Engineer: The target is a bacterial DUF3806 domain-containing protein, possibly a single domain of it. Its site is a patch of helices and loops, faced by a 71-residue helical minibinder.

Target sequence: MVADAKTSAAWIAEALTQSGYKADFSMASLTEIDRFFDEQSANGRAIPSGLLGEQLGSRLFAIGSYVGETLLRHRTGAWVGDDADPQGEINISIRFQKGDTIWPVQRVMRRYQNGREDGLAAYGAAVVSGELG

Starting binder: MEALELAKAIIAQSSDEELEEIKAIRRRYVNGEAPLDLTFDGEPVELTEAEADFVVEIVKYLLEKRRAARQ

Predicted structure:
Amino acid sequence: MVADAKTSAAWIAEALTQSGYKADFSMASLTEIDRFFDEQSANGRAIPSGLLGEQLGSRLFAIGSYVGETLLRHRTGAWVGDDADPQGEINISIRFQKGDTIWPVQRVMRRYQNGREDGLAAYGAAVVSGELG
Amino acid sequence: MEALELAKAIIAQSSDEELEEIKAIRRRYVNGEAPLDLTFDGEPVELTEAEADFVVEIVKYLLEKRRAARQ
């Protein structure tokens, strides 16, 4: 599951970049991910011919993994996963050295469902500053 | 209840057979064959179509992962 997160993050970063969303694991790229969701979804639904029109679950996991990998490049921490957890892909987390924990896959799923109120650029800024919610 | 939290609760409390039935209900609904009658813990769940689609897509993904893990 942790290895899957790293592999999926690399895969989706390349796919996003090839599709015109600059996913270079920078903090600024989280604005590109917010733009991706603005353009590929609306009202909690995928645009049918868009990049979320198929395999929605795996693609949300991959994007959540990308967000997590981006944050790990800007704040010291590690992925935490439990291969025995039947919801492990939803519950995969990052534990930071300070001891706080985030669930980037769940945040991405909320971004997809709820729109801009669960935005990823503001989330990333708060996480890196150490102000977790 | 938020759709994500509902999906998590359904997956935690349902057998693989019950989760397969959720997929079948959505499939029949999309095909015009039956209404979208999702229940949780024996009670009907009020969901928009977007929320129901999301719940079902998450169920599908995790069932695929569970089957892959058992092989």

Analyst: All structures and outcomes here are computed, not measured, so real binding may differ. Each candidate is compared with the template, the best design so far.

Engineer: Take E to D at position 2 and I to A at position 11. Binder E2, in a loop, grazes target N114, while I11 in helix 1 rests on target Q87. Is binding better?

Analyst: Yes, it is predicted to be better, and this becomes the template. D2 forms a salt bridge with target R110, and A11 hardly reaches Q87. Binder K8 and Y29 gain hydrogen bonds to target N91 and R45, respectively. The charge pairing may help, but neither substitution is tested alone.

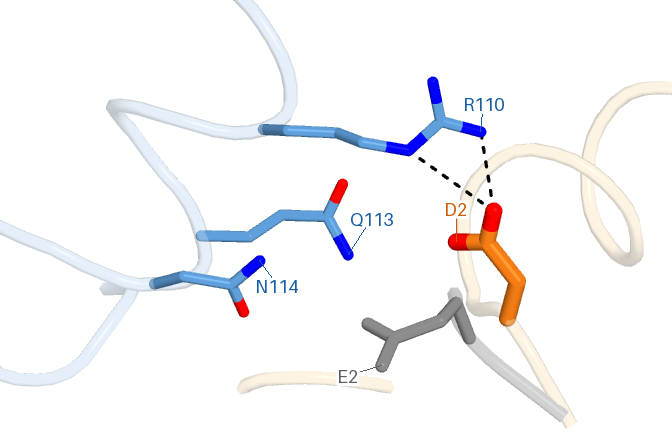
E to D at position 2 near target R110 and N114, with the old side chain gray, the new one orange and target residues blue. The close-ups each come from a single predicted structure, whose polar contacts are dashed; a bond that most other predictions lack is treated as absent in the text.

Engineer: Categorise D to P at position 2 with D to N at position 53, in helix 3. These aspartates pair with target R110 and R45, respectively.

Analyst: Affinity-neutral in the prediction, so the template stays. Both salt bridges vanish, as does binder E5's bridge to R110. They seem dispensable, or something offsets their loss.

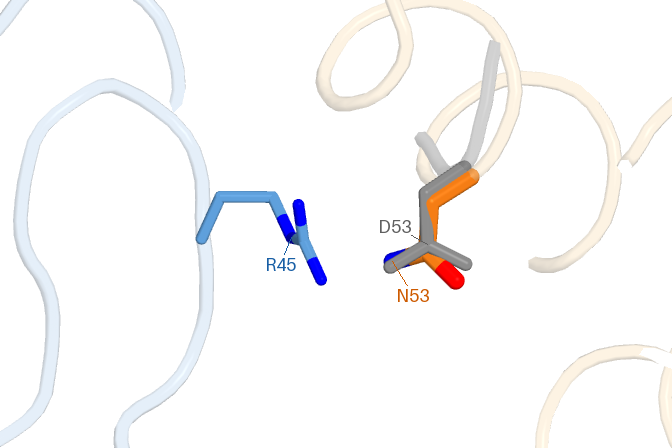
D to N at position 53, with target R45.

Engineer: Binder L4, in helix 1, lies against target I90, Q106 and M109. Would you expect L to N at position 4 to destabilise the complex?

Analyst: Yes, severe destabilisation is expected, and L4 stays. No reliable binding arrangement emerges. A polar amide probably suits this largely greasy patch poorly.

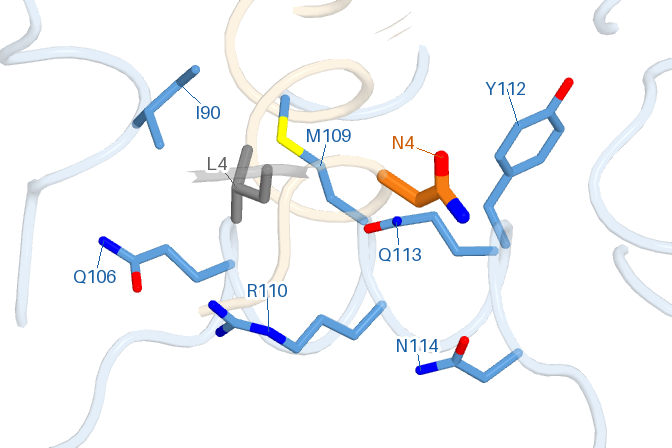
L to N at position 4, overlaid on the template's pose, with target I90, Q106 and M109.

Engineer: Does the binder do better with L to S at position 4, against that same patch?

Analyst: No, predicted binding is far worse, and the placement is again uncertain. Small, polar serine probably cannot replace leucine's hydrophobic bulk.

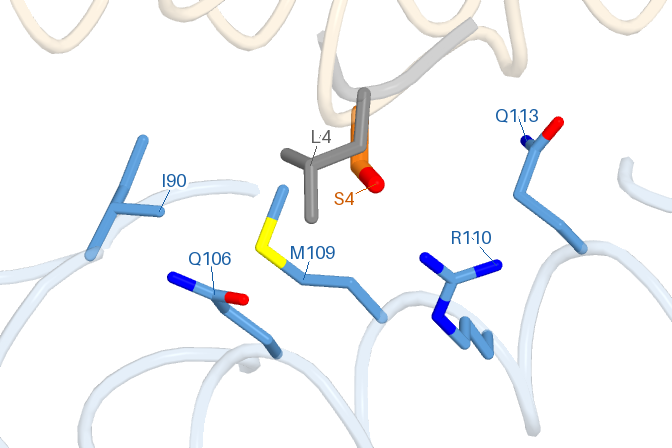
L to S at position 4, with target I90, Q106 and M109.

Engineer: How would you class K to M at position 8? This helix 1 lysine touches target Q87, shares a backbone hydrogen bond with it, and also hydrogen-bonds to target N91.

Analyst: As affinity-enhancing in the model, so it is carried forward. M8 gives up the N91 bond, keeps the Q87 contacts and adds packing against target I90. An uncharged, flexible chain plausibly suits that hydrophobic neighbour.

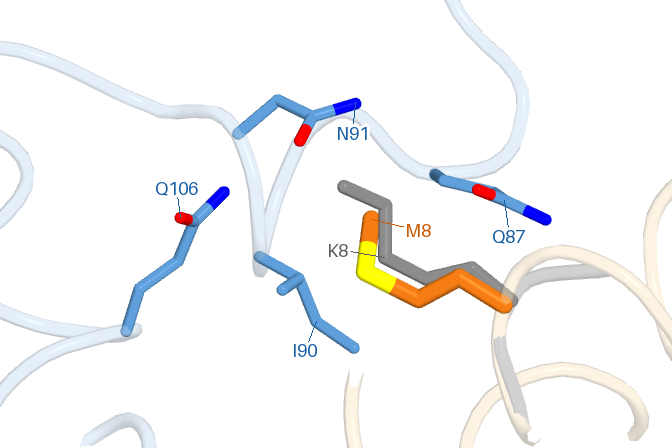
K to M at position 8, with target Q87, I90 and N91.

Engineer: Would L to A at position 4 with Y to W at position 61 destabilise the complex? L4's patch now includes target R110, and binder Y61 in helix 3 meets target G57, S58 and E89.

Analyst: Yes, the predicted loss is large. W61 additionally reaches target F61 and I90, but A4 only brushes target M109. The other position 4 results point to the missing leucine, though tryptophan may contribute.

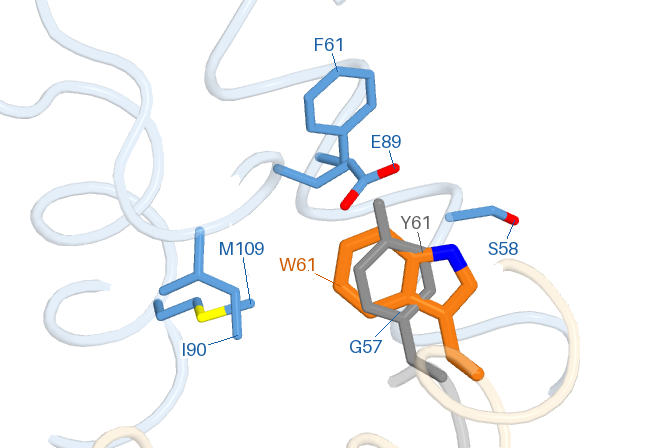
Y to W at position 61, with target G57, S58, F61, E89 and I90.

Engineer: Binder F54, in helix 3, sits against target Y112 and Q113. Is binding better with F to E at position 54?

Analyst: No, it is computed to be far worse, with no dependable pose. Replacing an aromatic ring with a carboxylate likely sacrifices packing and partly buries a charge.

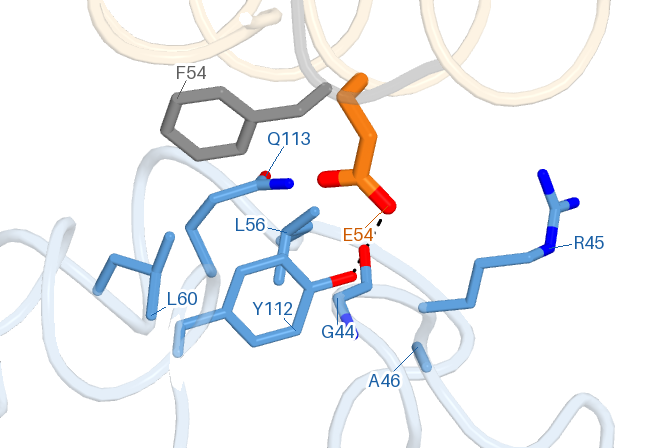
F to E at position 54, with target L56, Y112 and Q113.

Engineer: Categorise E to F at position 57, where the helix 3 glutamate leans on target L56.

Analyst: Affinity-reducing, by prediction. F57 touches target L56, G57 and L60, but binder A50 and Y61 lose some packing. The ring may shift the helix at its neighbours' expense.

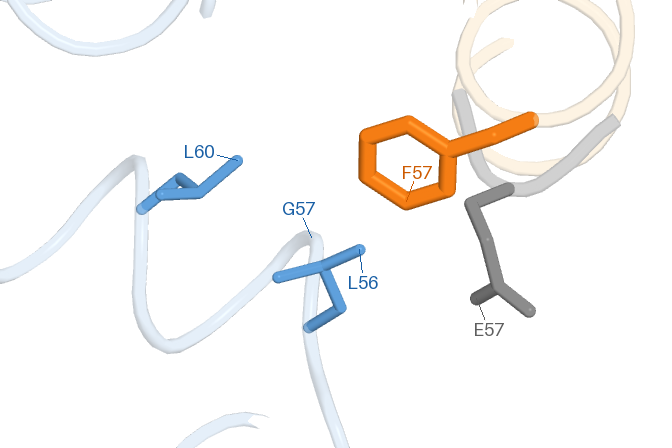
E to F at position 57, with target L56, G57 and L60.

Engineer: Would S to Y at position 14, in a loop, with R to Q at position 27, in helix 2, destabilise the complex? Neither original residue consistently touches the target.

Analyst: Yes, strongly, according to the model. Neither replacement makes lasting contact, while binder Y61 and K65 lose packing on target E89. The contacts do not readily explain so large a drop.

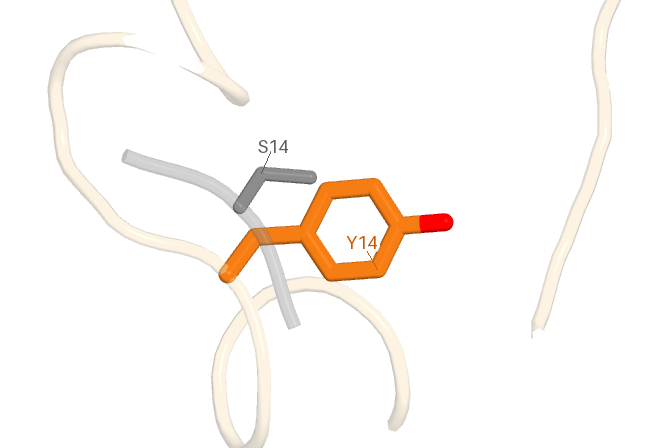
S to Y at position 14, with no target residue near enough to draw.

Engineer: Is binding better with M to N at position 8 and A to Q at position 50? M8 contacts target Q87 and I90, and A50 in helix 3 touches target R45.

Analyst: No, it is expected to be far worse, and the binder cannot be placed confidently. Lost hydrophobic contact at 8 or crowding at 50 could be responsible.

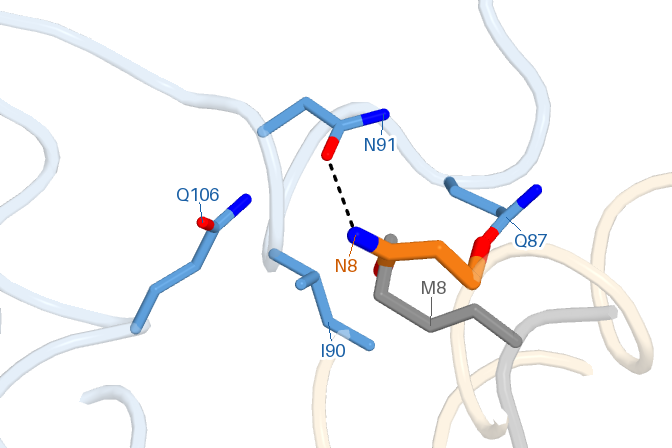
M to N at position 8, with target Q87, I90 and N91.

Engineer: Binder E49, in helix 3, forms a salt bridge with target R45. Where does E to N at position 49 fall?

Analyst: It is predicted to reduce affinity. N49 has no persistent contact, probably because the shorter, neutral side chain cannot hold the arginine.

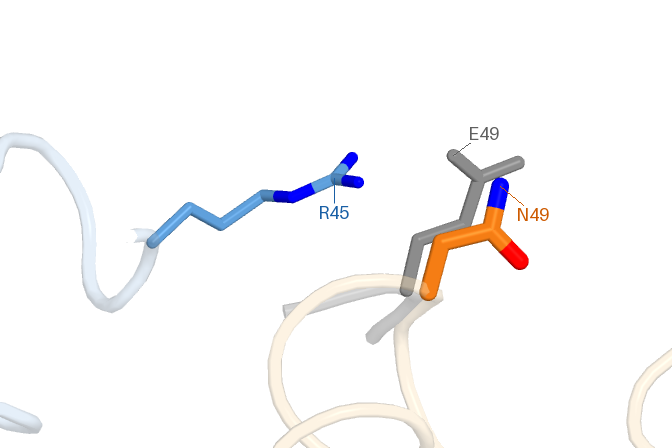
E to N at position 49, with target R45.

Engineer: Would L to W at position 62 with K to E at position 65 destabilise the complex? In helix 3, L62 meets target Q87 and I90, and K65 meets target E89.

Analyst: Yes, the modelled complex is far less stable. W62 keeps the same partners, but E65 puts negative charge beside E89, and binder M8 loses its hold on Q87. Repulsion and crowding are both plausible.

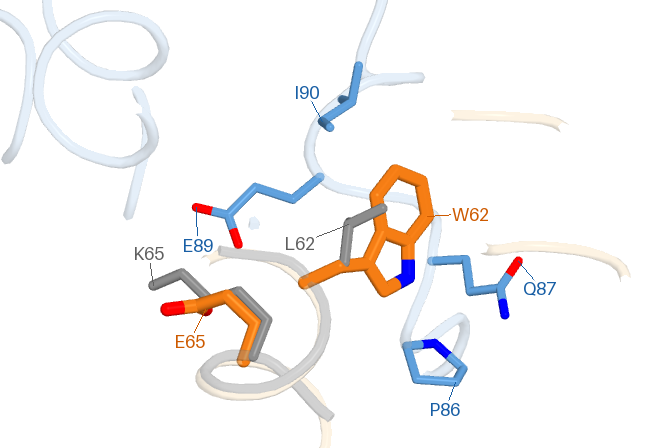
L to W at position 62 and K to E at position 65, with target Q87, E89 and I90.

Engineer: Binder I58, in helix 3, rests on target M109. Does I to H at position 58 improve binding?

Analyst: No, the prediction is far worse and yields no trustworthy pose. A polar ring probably fits this hydrophobic contact badly.

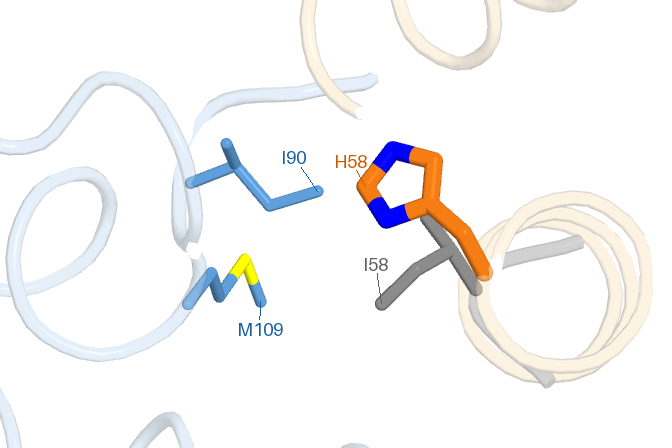
I to H at position 58, with target I90 and M109.

Engineer: Categorise L to M at position 62 with K to E at position 65. The template's leucine still touches target Q87 and I90, and its lysine target E89.

Analyst: Affinity-reducing in the model. M62 retains those partners, and E65 again faces a like charge. The drop is milder than with W62, suggesting that tryptophan's bulk adds a cost. The shared charge reversal is suspect but never isolated.

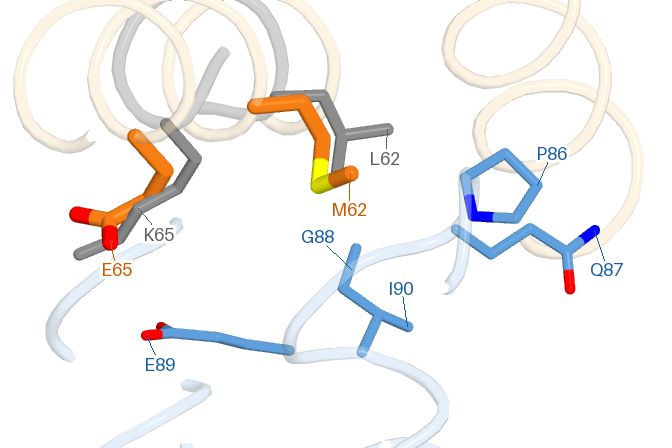
L to M at position 62 and K to E at position 65, with target Q87, E89 and I90.

Engineer: Would you expect E to R at position 57 to destabilise the complex? That glutamate still lies against target L56.

Analyst: No, stabilisation is predicted, and this candidate becomes the template. R57 keeps the L56 contact and hydrogen-bonds to the backbone of target L52 and G53. Binder Y29 also regains its bond to target R45. Arginine can donate hydrogen bonds to loop carbonyls, unlike glutamate or phenylalanine, which likely explains its advantage.

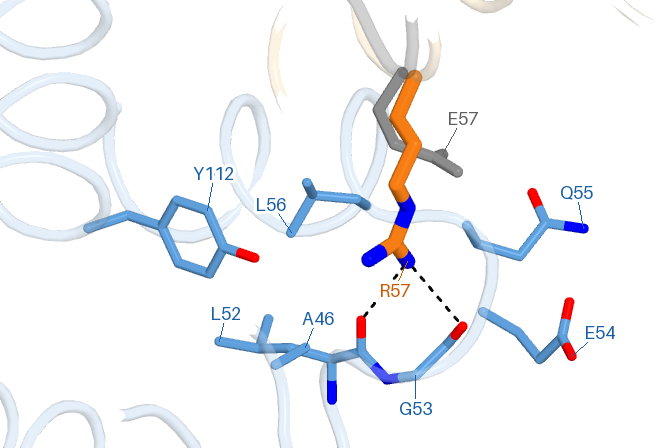
E to R at position 57, with target L52, G53 and L56.

Engineer: Is binding better with Y to E at position 29, replacing the helix 2 tyrosine that bonds to target R45?

Analyst: No, it is predicted to be worse. E29 makes no steady contact, and binder R26 now lies near the like-charged R45. Glutamate may be too short to exploit its complementary charge.

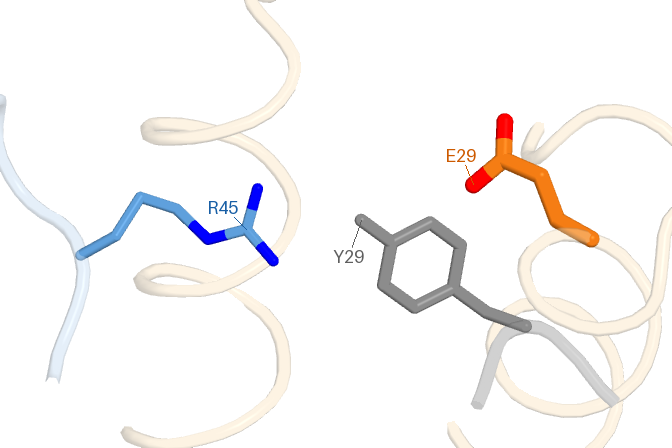
Y to E at position 29, with target R45.

Engineer: Which design is best overall?

Analyst: The one carrying E to D at position 2, K to M at position 8, I to A at position 11 and E to R at position 57. Its predicted binding is far better than the starting binder's, with a confidently modelled interface.

Final binder: MDALELAMAIAAQSSDEELEEIKAIRRRYVNGEAPLDLTFDGEPVELTEAEADFVVRIVKYLLEKRRAARQ

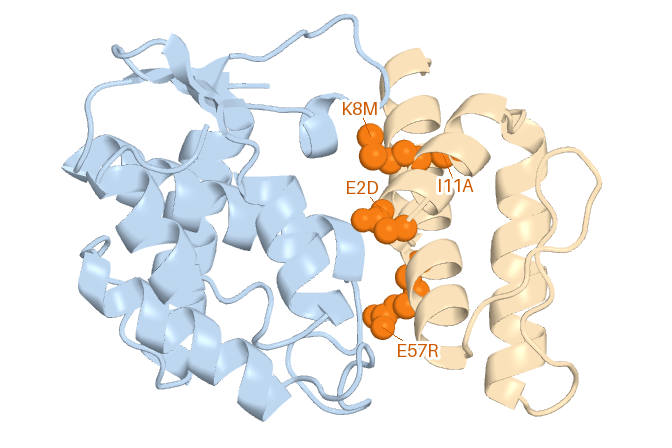
The final complex, with the target pale blue, the binder pale orange and side chains that differ from the start as orange spheres.

Engineer: What does this target want from a binder?

Analyst: The predictions favor hydrophobic binder residues L4, M8 and I58 around target I90 and M109, and aromatic F54 against target Y112 and Q113. Around that core, they favor a long hydrogen-bond donor at binder position 57 for the target's loop backbone, with acidic E49 and the hydroxyl of Y29 engaging target R45. The salt bridges from binder D2, E5 and D53 appear less important.

They disfavor polar replacements in the core, phenylalanine at 57, and shorter side chains at 29 and 49. More tentatively, since the evidence comes from paired substitutions, they argue against a bulky ring at binder position 62 and an acid at 65 beside target E89.